# Mutating a nanobody against a lysozyme inhibitor domain

The target is a C-type lysozyme inhibitor domain-containing protein from Rhodoplanes elegans.

Target sequence: MYITASAIVISLVVAAGAQEGQRLSCTGAMIEPTALAKTPQTIQVTVKSGNVSVDAGGKTTDARVVSNNTIQLKFEAGDLVGEYFHYTGQLFIIYPSGHLAQMTCSKK

Starting nanobody, numbered sequentially along the chain: QVQLQESGGGLVQPGGSLRLSCAASGSTRSFLFAGWYRQPPGKQREWVATIIKESMSRYADSVKGRFAISRDNAKNTVYLQMNDLKPEDTAVYYCNAGASRWFSWGQGTQVTVSS

Co-folded model of the target and the binder:
């Protein structure tokens, strides 16, 4: 009778987070820090090579991925911080000015 | 519909502290994000702090290091701890909060820092 202790390395192959080339087409609103009203907004987000490209109003901002897992994609560019939640499809971006983008995204 | 109610405002001396609360009530009171804004006398409303979920927070430069935003999910409440208060922090403070299908503002609470 032998008792052998084998260290079984279980590699859980999970589609972790957003994939290379993933595009998000987002619609929603910008919440302005000086007013109560929300302003309609559209944003395109593309995941590429450890970065995220955020296209809003024809301006593209490249942001560094901070976290990319099954729950969320977090990214930052200087004082801009963003978070996309996979299960709800929601994207939030906090701008240095205090503007908050509240978006709902669809995957392309 | 979700209602937000601020509390904890008042009169305080320079260097003092206050803790503001913003409680969400209604049938769907969980929130994904919340923020604090303020309107000083004679000025436009300005952003103070935002929290998304439990860990992603940002602060306006004028309050960084003195103010802290936090939340209590069991009570569906967001807090603003304000330390080392200055006369320029005098304002009506408003909270907002939201989730996927709702977004609301509170009615405001007055904070007065009197020298």
């Amino acid at each position: 009778m032998y008792i052998t202790a084998s260290a079984i390395v279980i590699s859980l192959v999970v589609a972790a987070g957003a994939q290379e080339g993933q595009r998000l087409s987002c619609t929603g609103a910008m919440i302005e820090p000086t007013a109560l009203a929300k302003t309609p907004q559209t944003i395109q987000v593309t995941v590429k090579s450890g970065n995220v490209s955020v296209d809003a109003g024809g301006k593209t901002t490249d942001a560094r991925v901070v976290s990319n897992n099954t729950i969320q994609l977090k990214f930052e560019a200087g004082d801009l911080v963003g978070e996309y939640f996979h299960y709800t499809g929601q994207l939030f971006i906090i701008y240095p000015s205090g503007h908050l983008a509240q978006m709902t995204c669809s995957k392309k | 519909q979700v209602q937000l109610q601020e509390s904890g405002g008042g009169l305080v001396q320079p260097g003092g502290s206050l803790r503001l609360s913003c409680a969400a009530s209604g049938s769907t009171r969980s929130f994904l994000f919340a923020g604090w804004y303020r309107q000083p006398p004679g000025k436009q409303r300005e952003w103070v702090a935002t929290i998304i979920k439990e860990s992603m927070s940002r602060y306006a430069d004028s309050v960084k290091g003195r103010f802290a935003i936090s939340r209590d999910n069991a009570k569906n409440t967001v807090y603003l701890q304000m330390n080392d208060l200055k006369p320029e922090d005098t304002a009506v403070y408003y909270c907002n909060a939201g989730a996927s299908r709702w977004f609301s503002w509170g009615q405001g609470t007055q904070v007065t820092v009197s020298s």

All structures and binding outcomes here are computed predictions, not measurements.

## Variant 1

Q: How do the binder mutations Thr50 to Ile and Ile52 to Met alter target recognition?

A: Predicted recognition worsens. In the parent sequence, both CDR2 residues rest against target Ile94, and Ile52 also meets target Phe92. The replacements are hydrophobic, yet the variant has no reliable pose, suggesting that shape matters here.

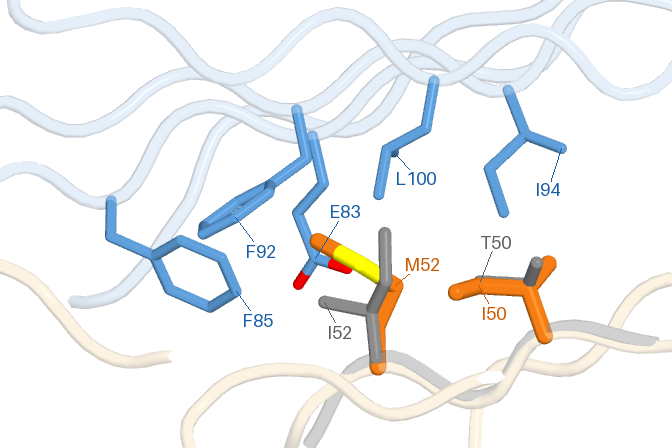
Thr50 to Ile and Ile52 to Met overlaid on the parent pose, with old side chains gray, new ones orange and target residues, including Phe92 and Ile94, blue. The close-ups each come from a single predicted structure, whose polar contacts are dashed; only those that persist from model to model count as bonds in the text.

## Variant 2

Q: What happens to binding with Phe33 to Ile and Ile52 to Ala?

A: It is predicted to go down. Binder Phe33, in CDR1, normally contacts target Ile31, Phe92, Leu100 and Gln102. No convincing complex emerges, perhaps because both mutations remove hydrophobic bulk around target Phe92.

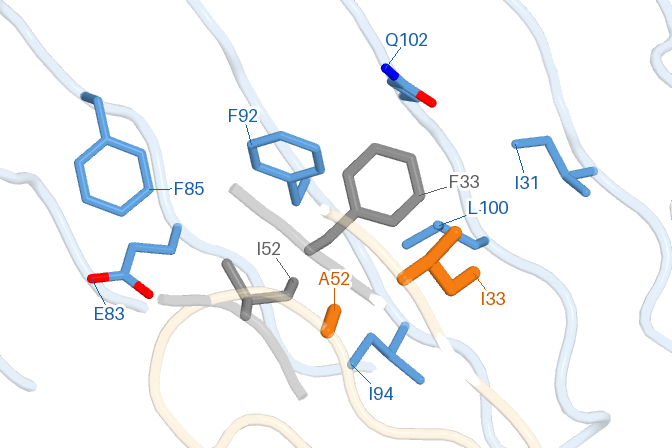
Phe33 to Ile and Ile52 to Ala beside target Phe92, Ile94 and Leu100.

## Variant 3

Q: Do Phe33 to Arg and Lys53 to Arg give better affinity than the parent sequence has?

A: No, predicted affinity is about equal. Binder Arg33 still lies against target Phe92 and Leu100 and hydrogen-bonds to Gln102. Binder Arg53 keeps target Phe85 and adds a salt bridge to Glu83. Lost contacts with target Leu36 and Lys38 may offset these gains, and neither mutation is kept.

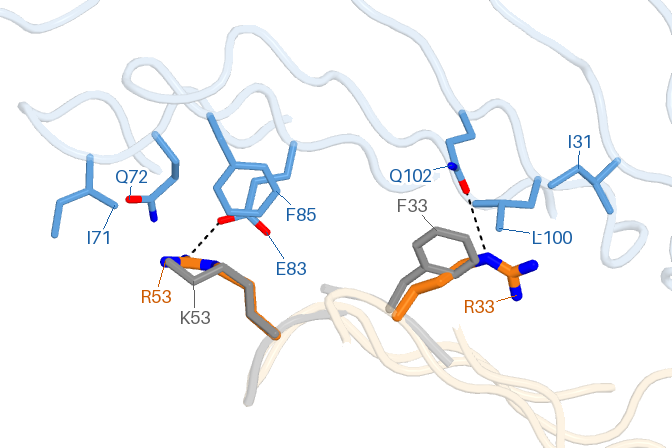
Phe33 to Arg and Lys53 to Arg with target Glu83, Phe85 and Gln102.

## Variant 4

Q: Does the variant with Leu32 to Arg and Ser100 to Gln retain less affinity than the parent sequence?

A: Yes, it is predicted to retain less. Binder Leu32 originally sits against target Phe92, while binder Ser100 only grazes target Gln90. Trading leucine for a charge may spoil a hydrophobic contact, though the new pose is too uncertain to tell.

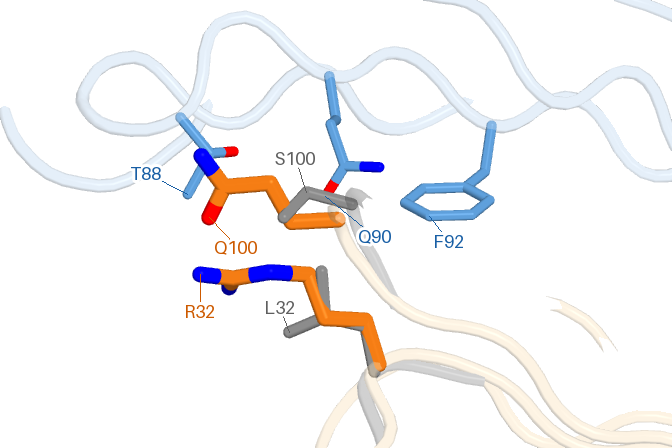
Leu32 to Arg and Ser100 to Gln overlaid on the parent pose, near target Gln90 and Phe92.

## Variant 5

Q: Would you expect Ser57 to Ile and Phe103 to Gly to help the binder engage?

A: Yes, they are predicted to help, and both join the parent sequence. Neither new residue steadily touches the target, and binder Phe103's contacts with target Ile31 and Lys38 disappear. Elsewhere, binder Tyr37, Trp47 and Met56 gain target Leu36, Ser97 and Phe92, respectively. The binder may settle differently, but contacts at the mutated sites do not explain the gain.

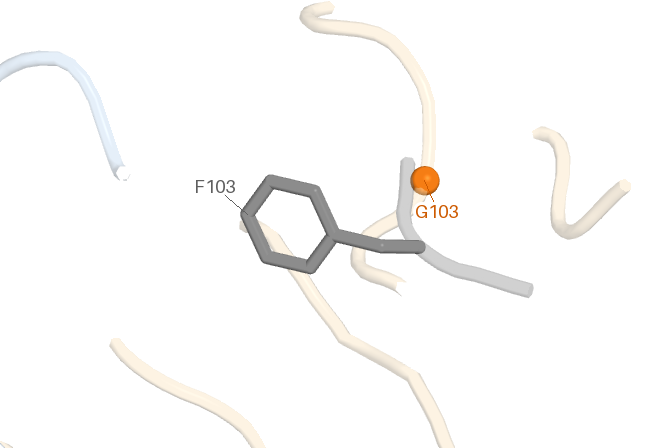
Phe103 to Gly, with the old binder overlaid on the new pose and no target residue close enough to draw.

## Variant 6

Q: How do Ser55 to Glu and Met56 to Val alter recognition?

A: Predicted recognition worsens sharply, leaving no dependable pose. Binder Met56 spans target Val81, Gly82, Glu83, Phe92 and Ile94, a reach that valine probably lacks. Binder Ser55 brushes target Lys74 and Glu83, and the latter could repel an incoming glutamate.

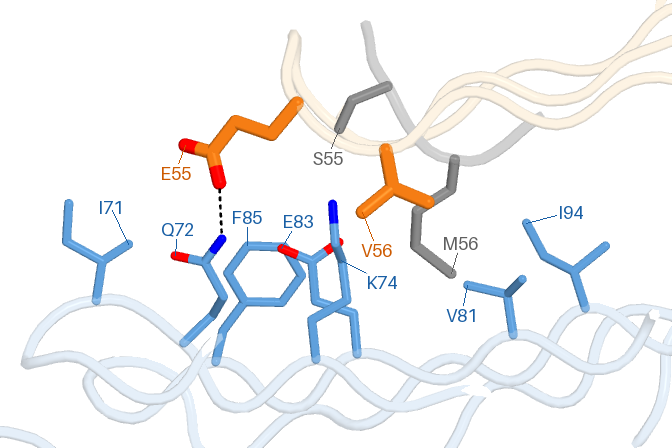
Ser55 to Glu and Met56 to Val near target Lys74, Val81 and Glu83.

## Variant 7

Q: What happens to binding with Met56 to Phe and Ser100 to Val?

A: Modelled binding falls steeply, and the binder cannot be placed reliably. Its Ser100 only skims target Lys38, so suspicion falls on position 56, where a rigid ring may not fit the surface that flexible methionine follows. The two effects are not separated, however.

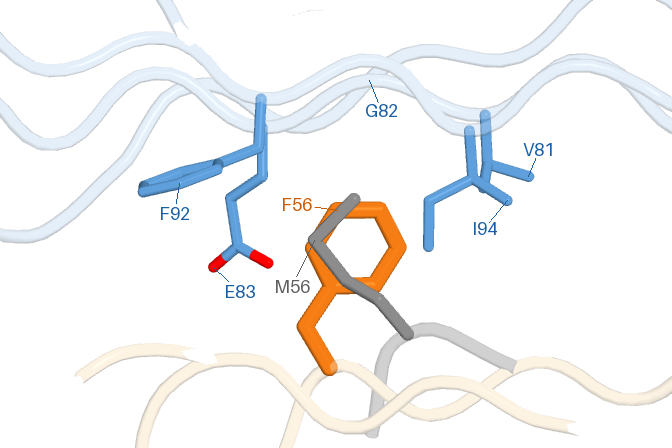
Met56 to Phe beside target Val81, Gly82, Glu83 and Ile94.

## Variant 8

Q: Do Leu32 to Phe and Phe33 to Trp improve on the affinity of the parent sequence?

A: No, predicted affinity is poorer. Binder Phe32 keeps target Phe92 and adds Thr88 and Gln90. Binder Trp33 hydrogen-bonds to target Gln102, which its predecessor simply touches, and reaches Ile31, Phe92 and Leu100. However, binder Tyr37, Asn96 and Trp105 all lose target Leu36, so the larger rings may gain locally at a cost elsewhere.

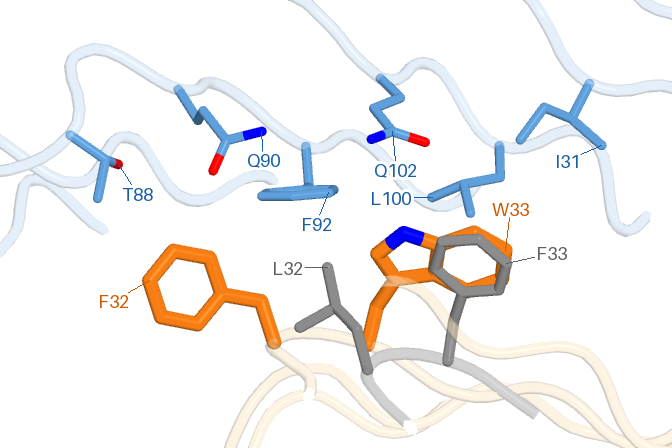
Leu32 to Phe and Phe33 to Trp with target Gln90, Phe92 and Gln102.

## Variant 9

Q: Do Lys53 to Trp and Arg58 to Lys leave less affinity than the parent sequence has?

A: Yes, far less is predicted, with no trustworthy pose. Binder Lys53 normally leans on target Phe85, and binder Arg58 on target Val81 and Ile94. Tryptophan may crowd the first site, while lysine preserves the charge at the second but lacks arginine's broad, flat tip.

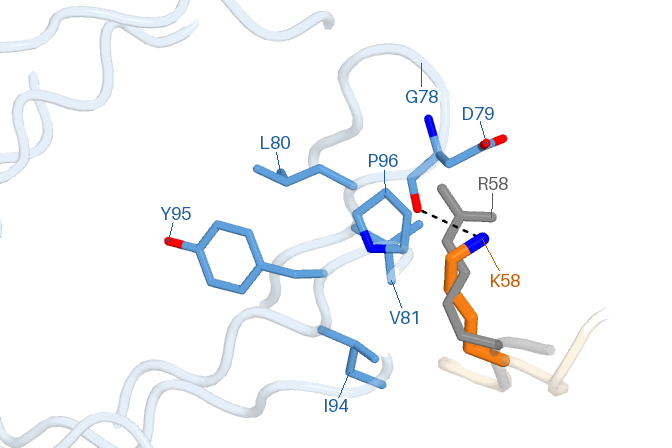
Arg58 to Lys near target Asp79, Val81 and Ile94.

## Variant 10

Q: Would you expect Ile52 to Trp and Arg58 to Ile to aid engagement?

A: No, they are predicted to hinder it severely. Both original residues touch target Ile94, and the variant finds no clear placement. Tryptophan may be too large beside target Phe92, and isoleucine too short to replace arginine along target Val81.

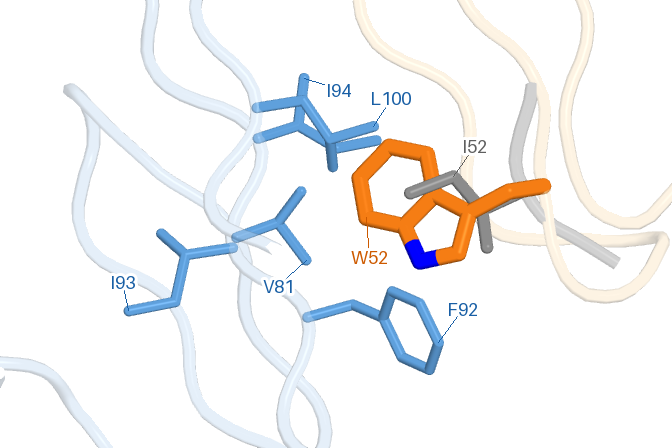
Ile52 to Trp overlaid on the parent pose, beside target Phe92 and Ile94.

## Variant 11

Q: How do Lys53 to Ser, Ser100 to Arg and Arg101 to Thr alter recognition?

A: Predicted recognition improves greatly, and all three are carried forward. Binder Ser53 keeps the contact with target Phe85 and adds a hydrogen bond to Glu83. In CDR3, position 100 goes from grazing target Lys38 to a backbone hydrogen bond with target Gln102, while position 101 has no stable contact before or after. Binder Leu32 and Ile52 also gain target Phe85, hinting at a closer fit, though no single mutation can take the credit.

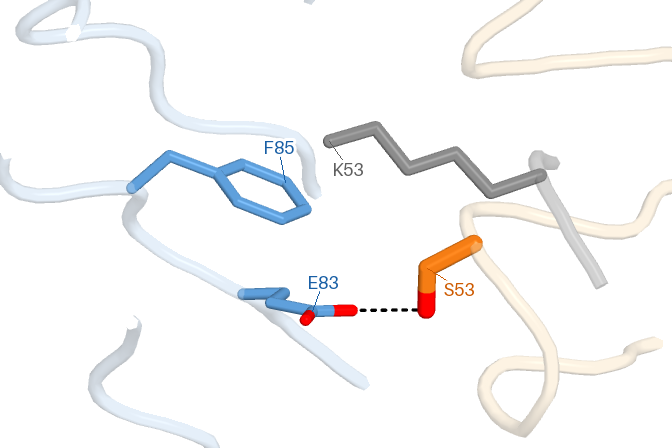
Lys53 to Ser with target Glu83 and Phe85.

## Variant 12

Q: What happens to binding with Ile52 to Trp and Met56 to Leu?

A: Computed binding drops sharply, and no credible pose remains. In the parent sequence, Ile52 nestles among target Phe85, Phe92 and Ile94, while Met56 runs along target Lys74, Val81, Gly82 and Glu83. This second setback involving Trp52 suggests that its ring overfills the site.

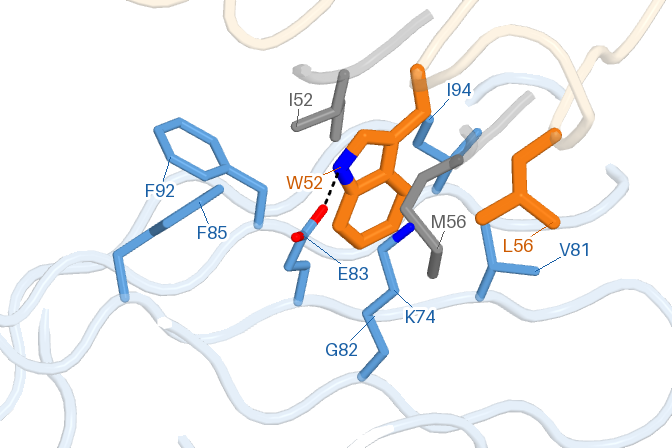
Ile52 to Trp and Met56 to Leu near target Val81, Phe85 and Phe92.

## Variant 13

Q: Do Ile52 to Ala, Met56 to Asn and Arg100 to Ser give better affinity than the parent sequence has?

A: No, predicted affinity is much poorer, and the pose is unresolved. Alanine probably leaves a gap beside target Phe92 and Ile94, and polar asparagine may suit target Val81 poorly. Binder Arg100 bonds to target Gln102 through its backbone, so the cost of changing that side chain is unclear.

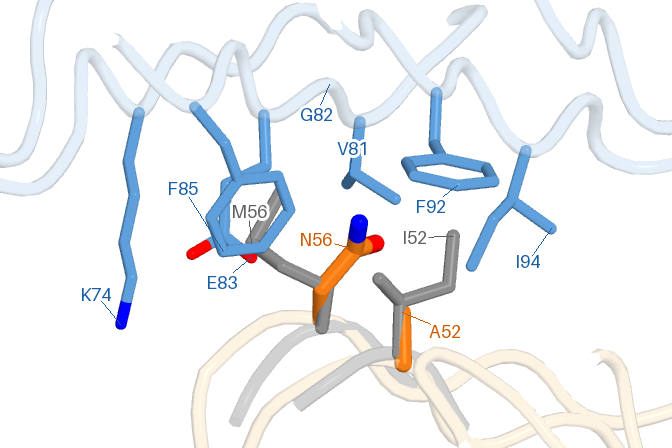
Ile52 to Ala and Met56 to Asn overlaid on the parent pose, near target Val81, Phe92 and Ile94.

## Variant 14

Q: Does the binder retain less affinity with Ile52 to Ala and Trp102 to Glu?

A: Yes, predicted affinity is far lower. Binder Ala52 loses target Phe85 and Phe92 and scarcely reaches Ile94. Binder Trp102 contacts target Leu36 and Leu100 and hydrogen-bonds to Gln102, whereas glutamate makes no lasting contact. Stripping two hydrophobic patches plausibly explains the drop.

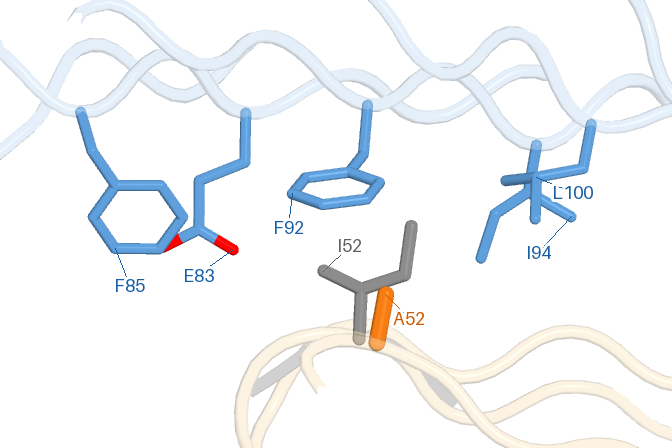
Ile52 to Ala with target Phe85, Phe92 and Ile94.

## Variant 15

Q: Would you expect Ile52 to Leu and Met56 to Leu to help the binder engage?

A: Yes, they are expected to help, and both enter the parent sequence. Binder Leu52 keeps target Phe92 and Ile94 and trades Phe85 for Gly82. Binder Leu56 gives up that glycine but holds target Lys74, Val81 and Glu83. Nearby, binder Ser53 gains a hydrogen bond to target Lys74, and binder Arg58 one to the backbone of target Gly78. The leucines seem to refine the fit, which also points to Trp52 as the problem in variant 12.

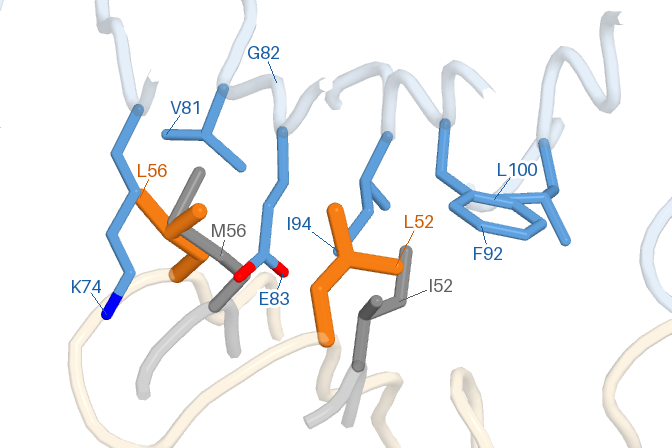
Ile52 to Leu and Met56 to Leu among target Lys74, Gly82, Phe92 and Ile94.

## Variant 16

Q: How do Leu32 to Gln and Phe33 to Ile alter recognition?

A: Modelled recognition worsens. Binder Gln32 still meets target Phe85 and Phe92, but a polar amide probably suits those rings less than leucine does. Binder Ile33 keeps target Phe92 and Leu100 while losing Gln102, and hydrogen bonds from binder Arg58 to target Gly78 and from binder Ala99 to target Gln90 disappear.

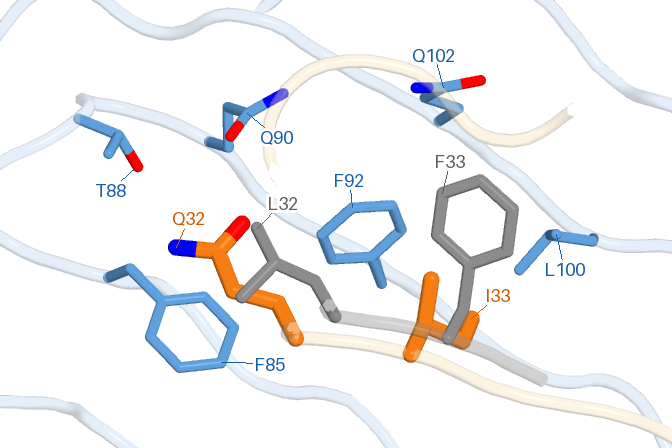
Leu32 to Gln and Phe33 to Ile beside target Phe85, Phe92 and Leu100.

## What this target wants from a binder

The best design is variant 15, predicted to bind far better than the start. It carries Ile52 to Leu, Lys53 to Ser, Met56 to Leu, Ser57 to Ile, Ser100 to Arg, Arg101 to Thr and Phe103 to Gly.

Final sequence: QVQLQESGGGLVQPGGSLRLSCAASGSTRSFLFAGWYRQPPGKQREWVATILSESLIRYADSVKGRFAISRDNAKNTVYLQMNDLKPEDTAVYYCNAGARTWGSWGQGTQVTVSS

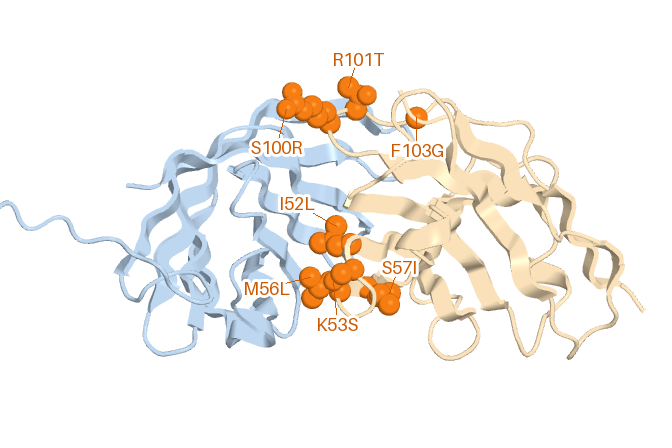
The final complex, with the target pale blue, the binder pale orange and side chains that differ from the start as orange spheres.

The predictions favor well-fitted hydrophobic cover for target Val81, Phe85, Phe92, Ile94 and Leu100, supplied here by binder Leu32, Phe33, Leu52 and Leu56 with help from Thr50. Binder Trp102 and Trp105 cover target Leu36, while framework Trp47 rests on the target loops around Pro33 and Pro96.

Around that core, they favor hydrogen bonding: a small serine at binder position 53 for target Lys74, a long arginine at 58 for the backbone of target Ala77 and Gly78, and CDR3 backbone at 99 and 100 for target Gln90 and Gln102.

Because the mutations come in groups, individual cautions are inferences. The predictions disfavor variants with alanine or tryptophan at binder position 52, valine, phenylalanine or asparagine at 56, polar residues at 32, isoleucine at 33, or glutamate at 102. They favor matching the shape of this surface over simply adding bulk.